# A minibinder for the Ostreococcus ribosomal protein L17-like protein

The binder covered a mostly helical face of the ribosomal protein L17-like protein from Ostreococcus, along with the tail at the C-terminal end of the sequence shown. This surface mixed charged side chains with small and nonpolar ones. All structures and outcomes here were computed, and none came from an experiment.

Target sequence: MRSSTLRILASQLVTKGKVTTTLAKAMEVRKLADRLISMSKQGSVDARRRIRAYLDTDEAHTKVSVELAGRYMDQQGGYTRVTRSKRRSGDGAQLAVVEFVPSERSKTF

Starting binder, 76 residues: PSKEELKEIIKDTLKEMVKEKGFDEEDAQNIYLVLENFLKEDKLIETLEDLIKESDPEKREVFKKILERVKKAINQ

Co-folded model of the target and the binder:
Amino acid sequence: MRSSTLRILASQLVTKGKVTTTLAKAMEVRKLADRLISMSKQGSVDARRRIRAYLDTDEAHTKVSVELAGRYMDQQGGYTRVTRSKRRSGDGAQLAVVEFVPSERSKTF
Amino acid sequence: PSKEELKEIIKDTLKEMVKEKGFDEEDAQNIYLVLENFLKEDKLIETLEDLIKESDPEKREVFKKILERVKKAINQ
């Protein structure tokens, strides 16, 4: 079972558009976010259940299922990026920012 | 009704909600692409019903209007 920390980070990323955490967690959150978007585009019953299990607020779920799925409908993968940032005080952990890549999608109507 | 007719119903409804209810235009564009995708997969009704259950009140109203009009067209 995935850590509840990754679930919280994924929800923050989806809701706020970016999240800062340790580099190791940022790489895991990036993969999870890309997978959630890909699943939302598939729309199977299983995919919808999995998305709901990870994103426990209606706000986060709707952002993935409508906003992000629509934004990235015409591209396959590569929805997020990880950028190294400063080291955290105290333990010196390498921090990183996970955020969504800009989309080049044109208006449909 | 054909899939093209259903696409027009979705598009017209979204334009109406933007113009008459102030619904966000970017949200309307994203919704169109999502619904068009699932119409292509023959999952339009199922998807609308799920979105109604899981969306915020503003988007839920939009999805309900689309579902109503789509069902009306199918039943004519």

Binder helix 2 ran across the target's V66 to M73 stretch and its tail, helix 3 lay by target R48 and H61, and helix 1 touched target F109. Each variant was compared with its parent sequence, the best design up to that point. Substitutions always refer to the binder.

## The target's tail and the H61 patch

Q29E, in helix 2, lowered predicted affinity. The glutamine had rested against target K107, T108 and F109 and hydrogen-bonded to the backbone of the latter two. Glutamate has the same shape, but its side chain cannot donate a hydrogen bond, which may explain why the complex could not be modelled reliably.

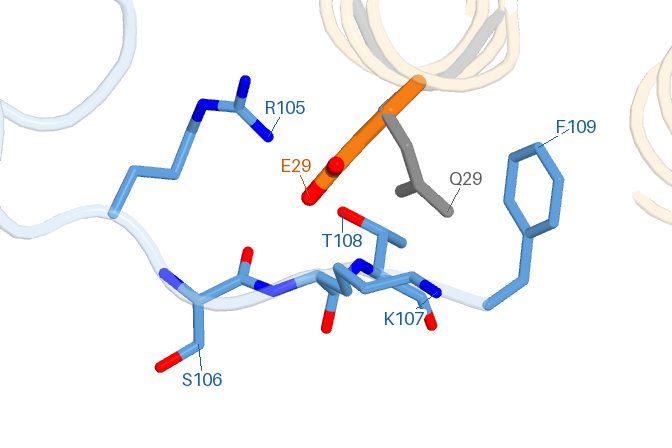
Q29E overlaid on the parent's pose by target K107, T108 and F109, with the old side chain gray, the new one orange and target residues blue. Each close-up shows one of several predicted models, with close polar atoms joined by dashes; a bond that most other predictions lack is treated as absent in the text.

With E54T, in helix 3, predicted affinity rose. Threonine kept the glutamate's packing and hydrogen bond with target H61 and its backbone hydrogen bond to T62, while binder D50 gained a salt bridge to target R52. A short, neutral side chain may sit more comfortably near the acidic target D58. E54T was carried forward.

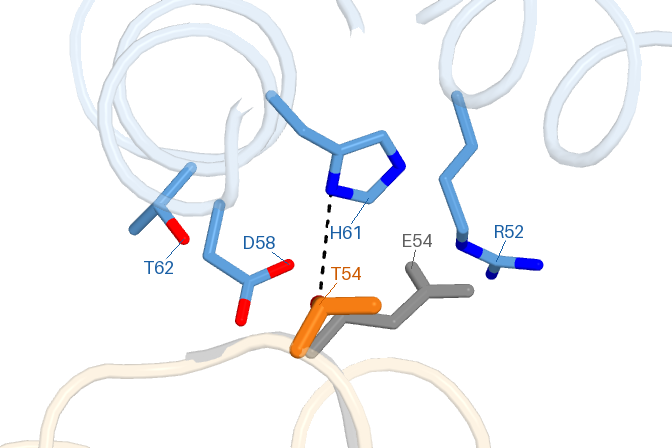
E54T with target R52, D58, H61 and T62.

## Helix 2 across the target's face

Predicted affinity was lower for L33V/V34F. Valine 33 kept the leucine's contacts with target G70, M73 and R105, and phenylalanine 34 added target G43 to the original V66 and A69. However, binder N37 lost its hydrogen bond to the target K41 backbone and the D50 bridge to target R52 broke, suggesting that the pair disturbed the fit.

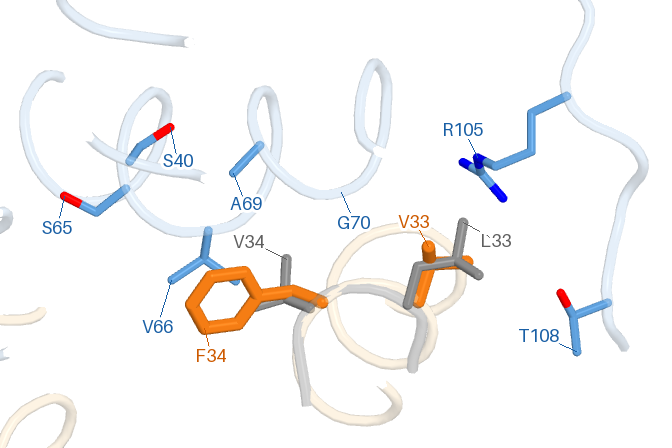
L33V/V34F near target V66, A69, G70 and R105.

N30Y/N37R made predicted affinity fall sharply. In the parent, N30 lay against target E67 and G70 and hydrogen-bonded to R105, while N37 bonded to the target K41 backbone and touched M73. Both small amides became bulky residues, and no dependable pose emerged to show which was responsible.

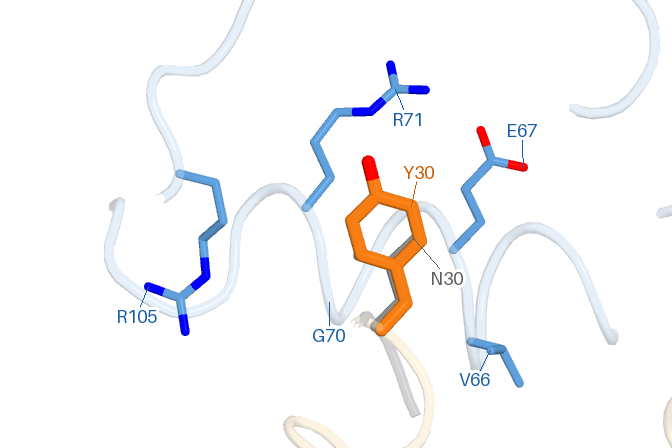
N30Y near target E67, G70 and R105.

Q29E, now on the parent containing T54, again lowered predicted affinity. Glutamate touched only target F109, giving up the glutamine's contact with K107 and its hydrogen bonds to T108. Even beside a basic tail, the negative charge apparently did not make up for the amide.

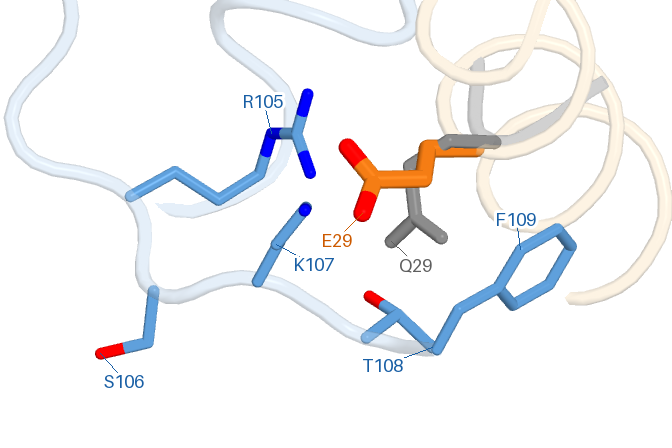
Q29E beside target K107, T108 and F109.

For V34F alone, predicted affinity was much lower, and the binder's placement was uncertain. Valine had nestled against target V66 and A69, where an aromatic ring probably had too little room. Why the loss was milder alongside L33V was unclear.

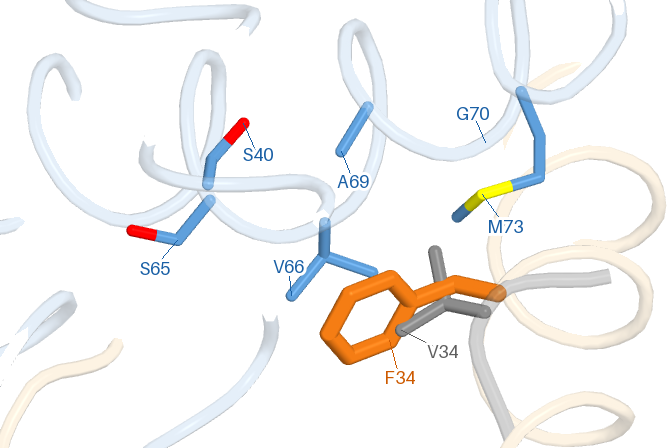
V34F near target V66 and A69.

Predicted affinity fell with Q29E/N37R. These substitutions replaced the amides that bonded to the target backbone at T108 and K41, and the model settled on no trustworthy pose. Since Q29E was already unfavorable alone, the arginine's share could not be determined.

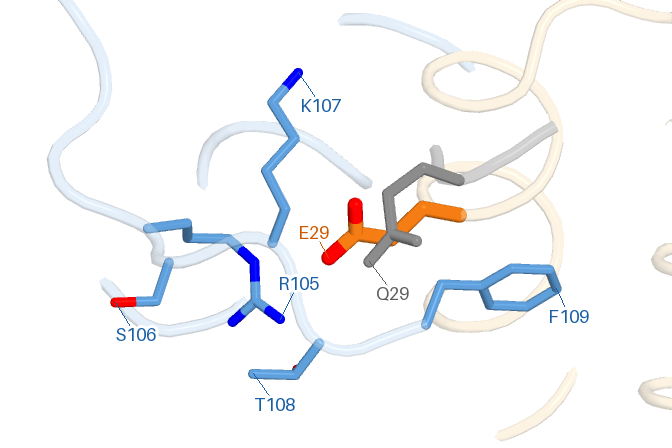
Q29E near target K107, T108 and F109.

N30Y by itself gave much lower predicted affinity, again without a reliable structure. In this parent, the ring may have been unable to compensate for the asparagine's hydrogen bond to target R105 and its fit against E67 and G70.

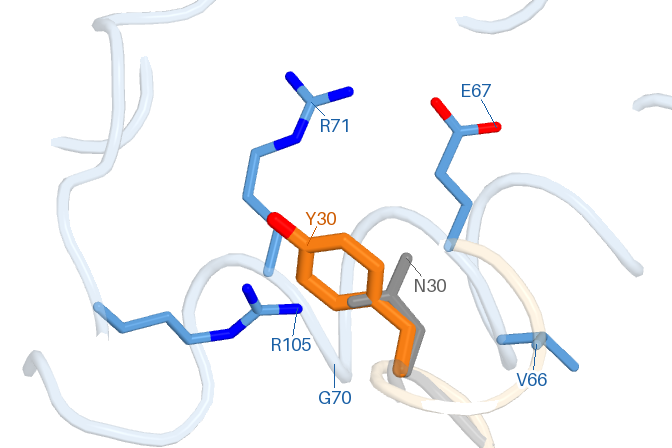
N30Y overlaid on the parent's pose by target E67, G70 and R105.

L33V left predicted affinity about the same. Valine reached target G70, M73 and R105 just as leucine had, so either nonpolar side chain seemed adequate. This also pointed to V34F as the likelier problem in L33V/V34F. The parent kept L33.

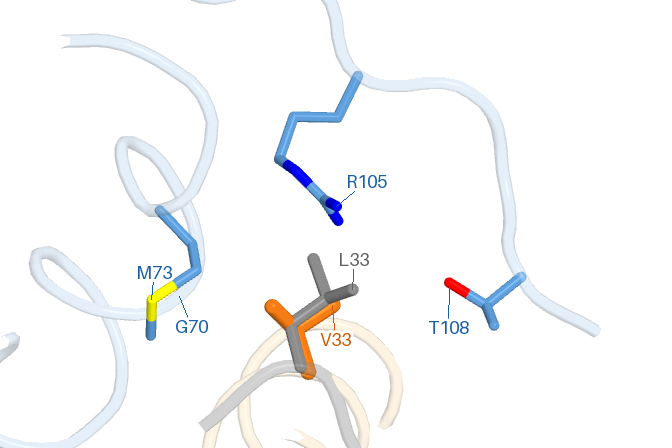
L33V with target G70, M73 and R105.

Q29H reduced predicted affinity. Histidine touched target F109 but made none of the glutamine's hydrogen bonds to T108. The binder also lost the E25 salt bridge to target K107 and the packing of Y32 on T108 and L33 on R105. Holding the tail apparently took glutamine's reach and amide geometry, which a polar ring could not mimic.

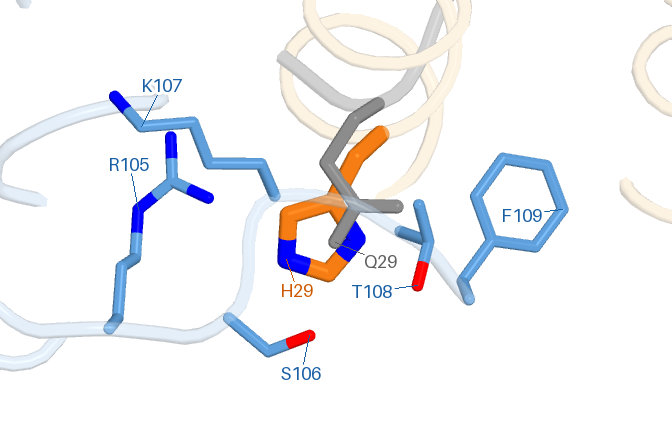
Q29H beside target R105, K107, T108 and F109.

Predicted affinity was essentially unchanged by Y32F. The ring still lay against target T108 and F109, although binder L14 lost contact with F109. The hydroxyl therefore seemed to contribute little, and the parent kept its tyrosine.

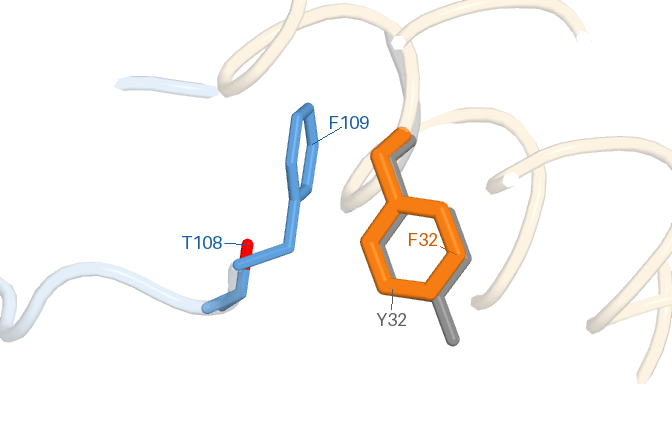
Y32F with target T108 and F109.

With N37D, predicted affinity fell. The binder adopted a different pose, in which aspartate touched target R81 and bonded to the V82 backbone, abandoning the asparagine's partners, target K41 and M73. As at position 29, an acid may have failed to supply the hydrogen bond donor that the original site needed.

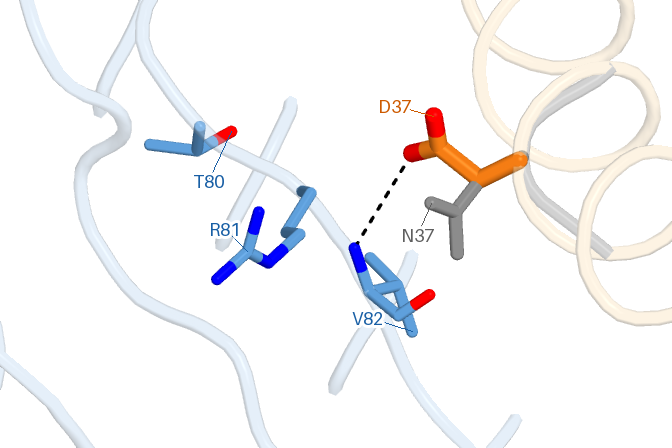
N37D near target R81 and V82, with the parent binder overlaid on the new pose.

## The loop beside target T62

S55A, in the loop after helix 3, raised predicted affinity substantially. Serine and alanine both only grazed target T62, but neighboring binder T54 gained a hydrogen bond to it. The benefit may have been indirect, through the loop's conformation, since the contacts of residue 55 did not account for it. S55A joined the parent sequence.

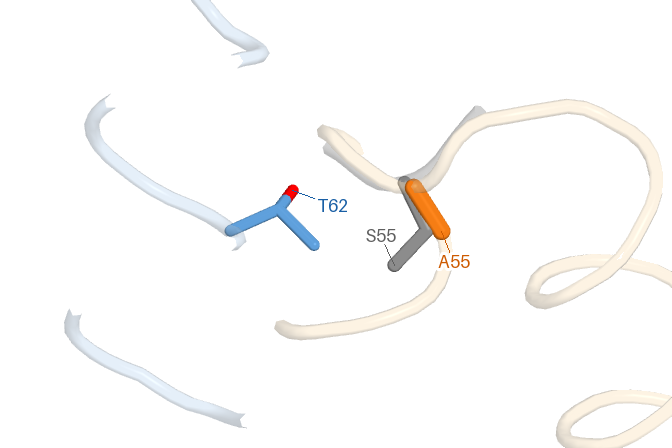
S55A beside target T62.

A55L sent predicted affinity far lower. Leucine packed against target T62 and V66, more than alanine had managed, and binder D56 and K59 also engaged T62. Yet binder L51 lost target V66, and F38 lost target K41 and Q42. The larger side chain probably won local contact by displacing other parts of the interface.

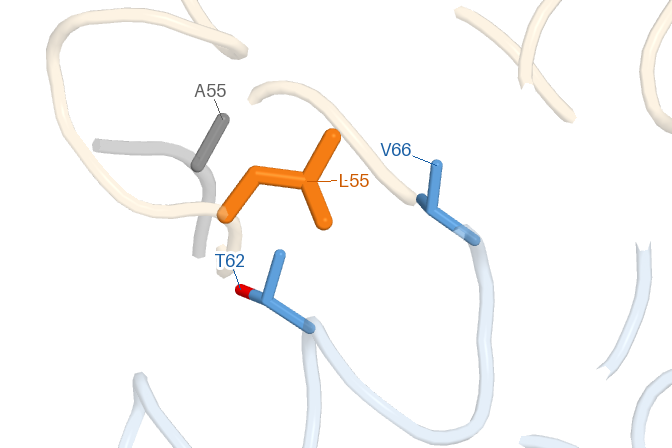
A55L with target T62 and V66.

## Helix 2 and the flanking helices

Predicted affinity was higher for N30Y/E41K. Tyrosine gave up the asparagine's hydrogen bonds to target R105 and the R71 backbone, but spread across V66, E67, G70 and R71. Binder position 41, previously without a lasting contact, now hydrogen-bonded to the backbone of target K41 and Q42, while L33 lost target M73.

Lysine can donate to backbone carbonyls, and removing an acid beside target K41 evidently did not prevent a gain. N30Y alone had fared badly, but on a parent lacking A55, and E41K was never tried alone, so neither could be credited separately. Both were carried forward.

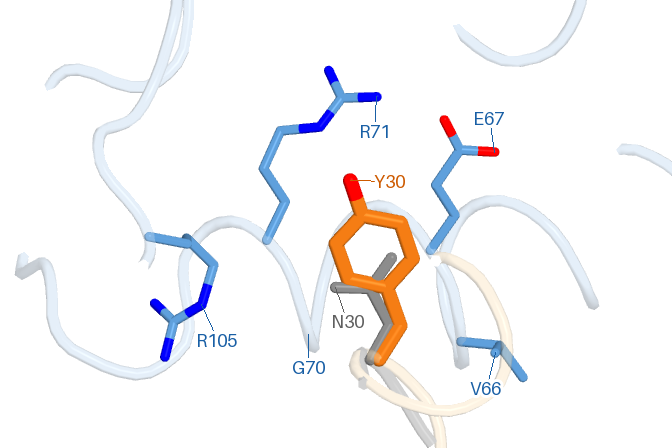
N30Y with target V66, E67, G70, R71 and R105.

L33Q/F63Y caused a large fall in predicted affinity. Glutamine traded the leucine's packing on target G70 for a hydrogen bond to the R71 backbone and contact with R105. In helix 4, position 63 lost its faint touch on target V66. The pose shifted, forming some new contacts but pulling binder Y30 off target V66, E67 and G70. Either added polar group could have disrupted nonpolar packing.

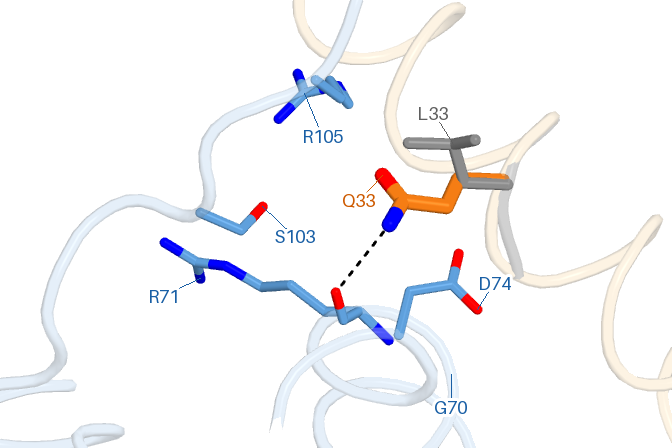
L33Q near target G70, R71 and R105, with the parent binder overlaid on the new pose.

On this parent, Q29E/N37R gave much lower predicted affinity and no credible pose. Q29 had been bonded to target T108 and F109, and N37 to the target K41 backbone. The substitutions gained since the earlier attempt did not seem to make these amides dispensable.

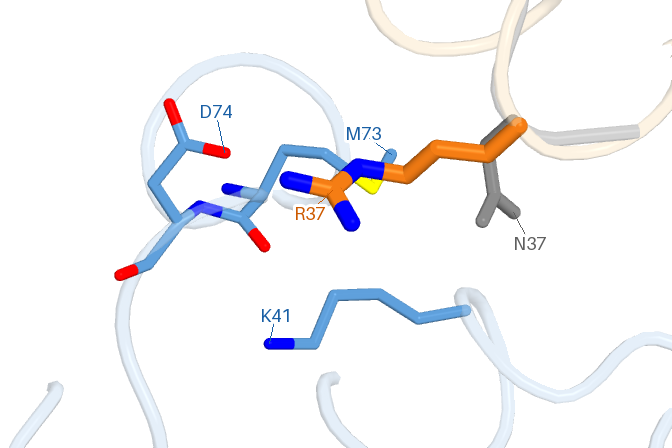
N37R overlaid on the parent's pose by target K41, M73 and D74.

Predicted affinity dropped steeply with K15I, in helix 1. Isoleucine packed on target F109 as lysine had, but the distant D50 salt bridge to target R52 and T54 hydrogen bond to target T62 disappeared. The local contacts offered no explanation for a loss this large.

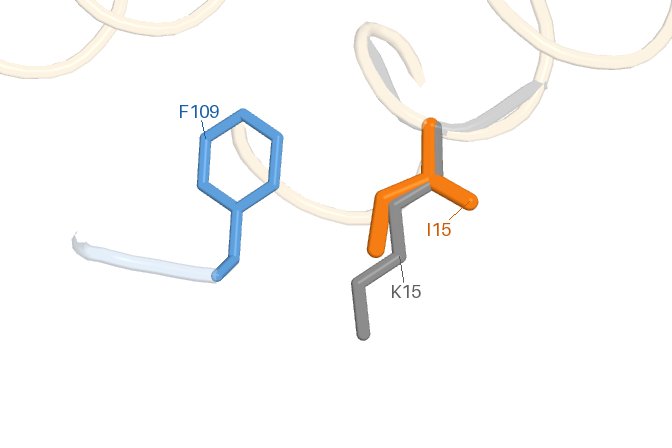
K15I beside target F109.

## The whole interface

The best design carried N30Y/E41K/E54T/S55A. Its predicted affinity was much higher than that of the starting binder, and its interface was modelled with confidence.

Final sequence: PSKEELKEIIKDTLKEMVKEKGFDEEDAQYIYLVLENFLKKDKLIETLEDLIKTADPEKREVFKKILERVKKAINQ

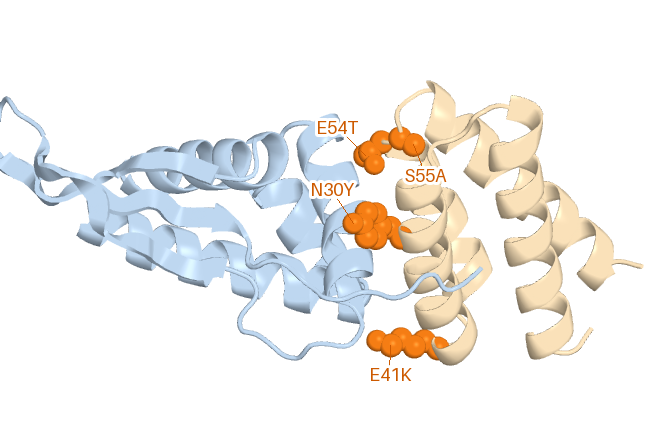
The final complex, with the target pale blue, the binder pale orange and side chains that differ from the start as orange spheres.

The predictions favored amides at binder positions 29 and 37, where glutamine held the backbone of the target's tail and asparagine that of target K41. Between them, they favored compact valine at 34 against target V66 and A69, and accepted leucine or valine at 33 and either tyrosine or phenylalanine at 32. Tyrosine at 30 was favored only in the design that also had K41 and A55.

At the other end, the models preferred threonine at 54 against target H61 and T62, followed by alanine at 55. Binder E25, E46 and D50 paired with target K107, R48 and R52, though these acids were never substituted.

The changes to avoid, by these predictions, were acids at 29 or 37, histidine at 29, bulky side chains at 34 or 55, and isoleucine at 15. N37R, L33Q and F63Y appeared only in unfavorable pairs. Extra contact at one position was not expected to help when it came at the cost of contacts elsewhere.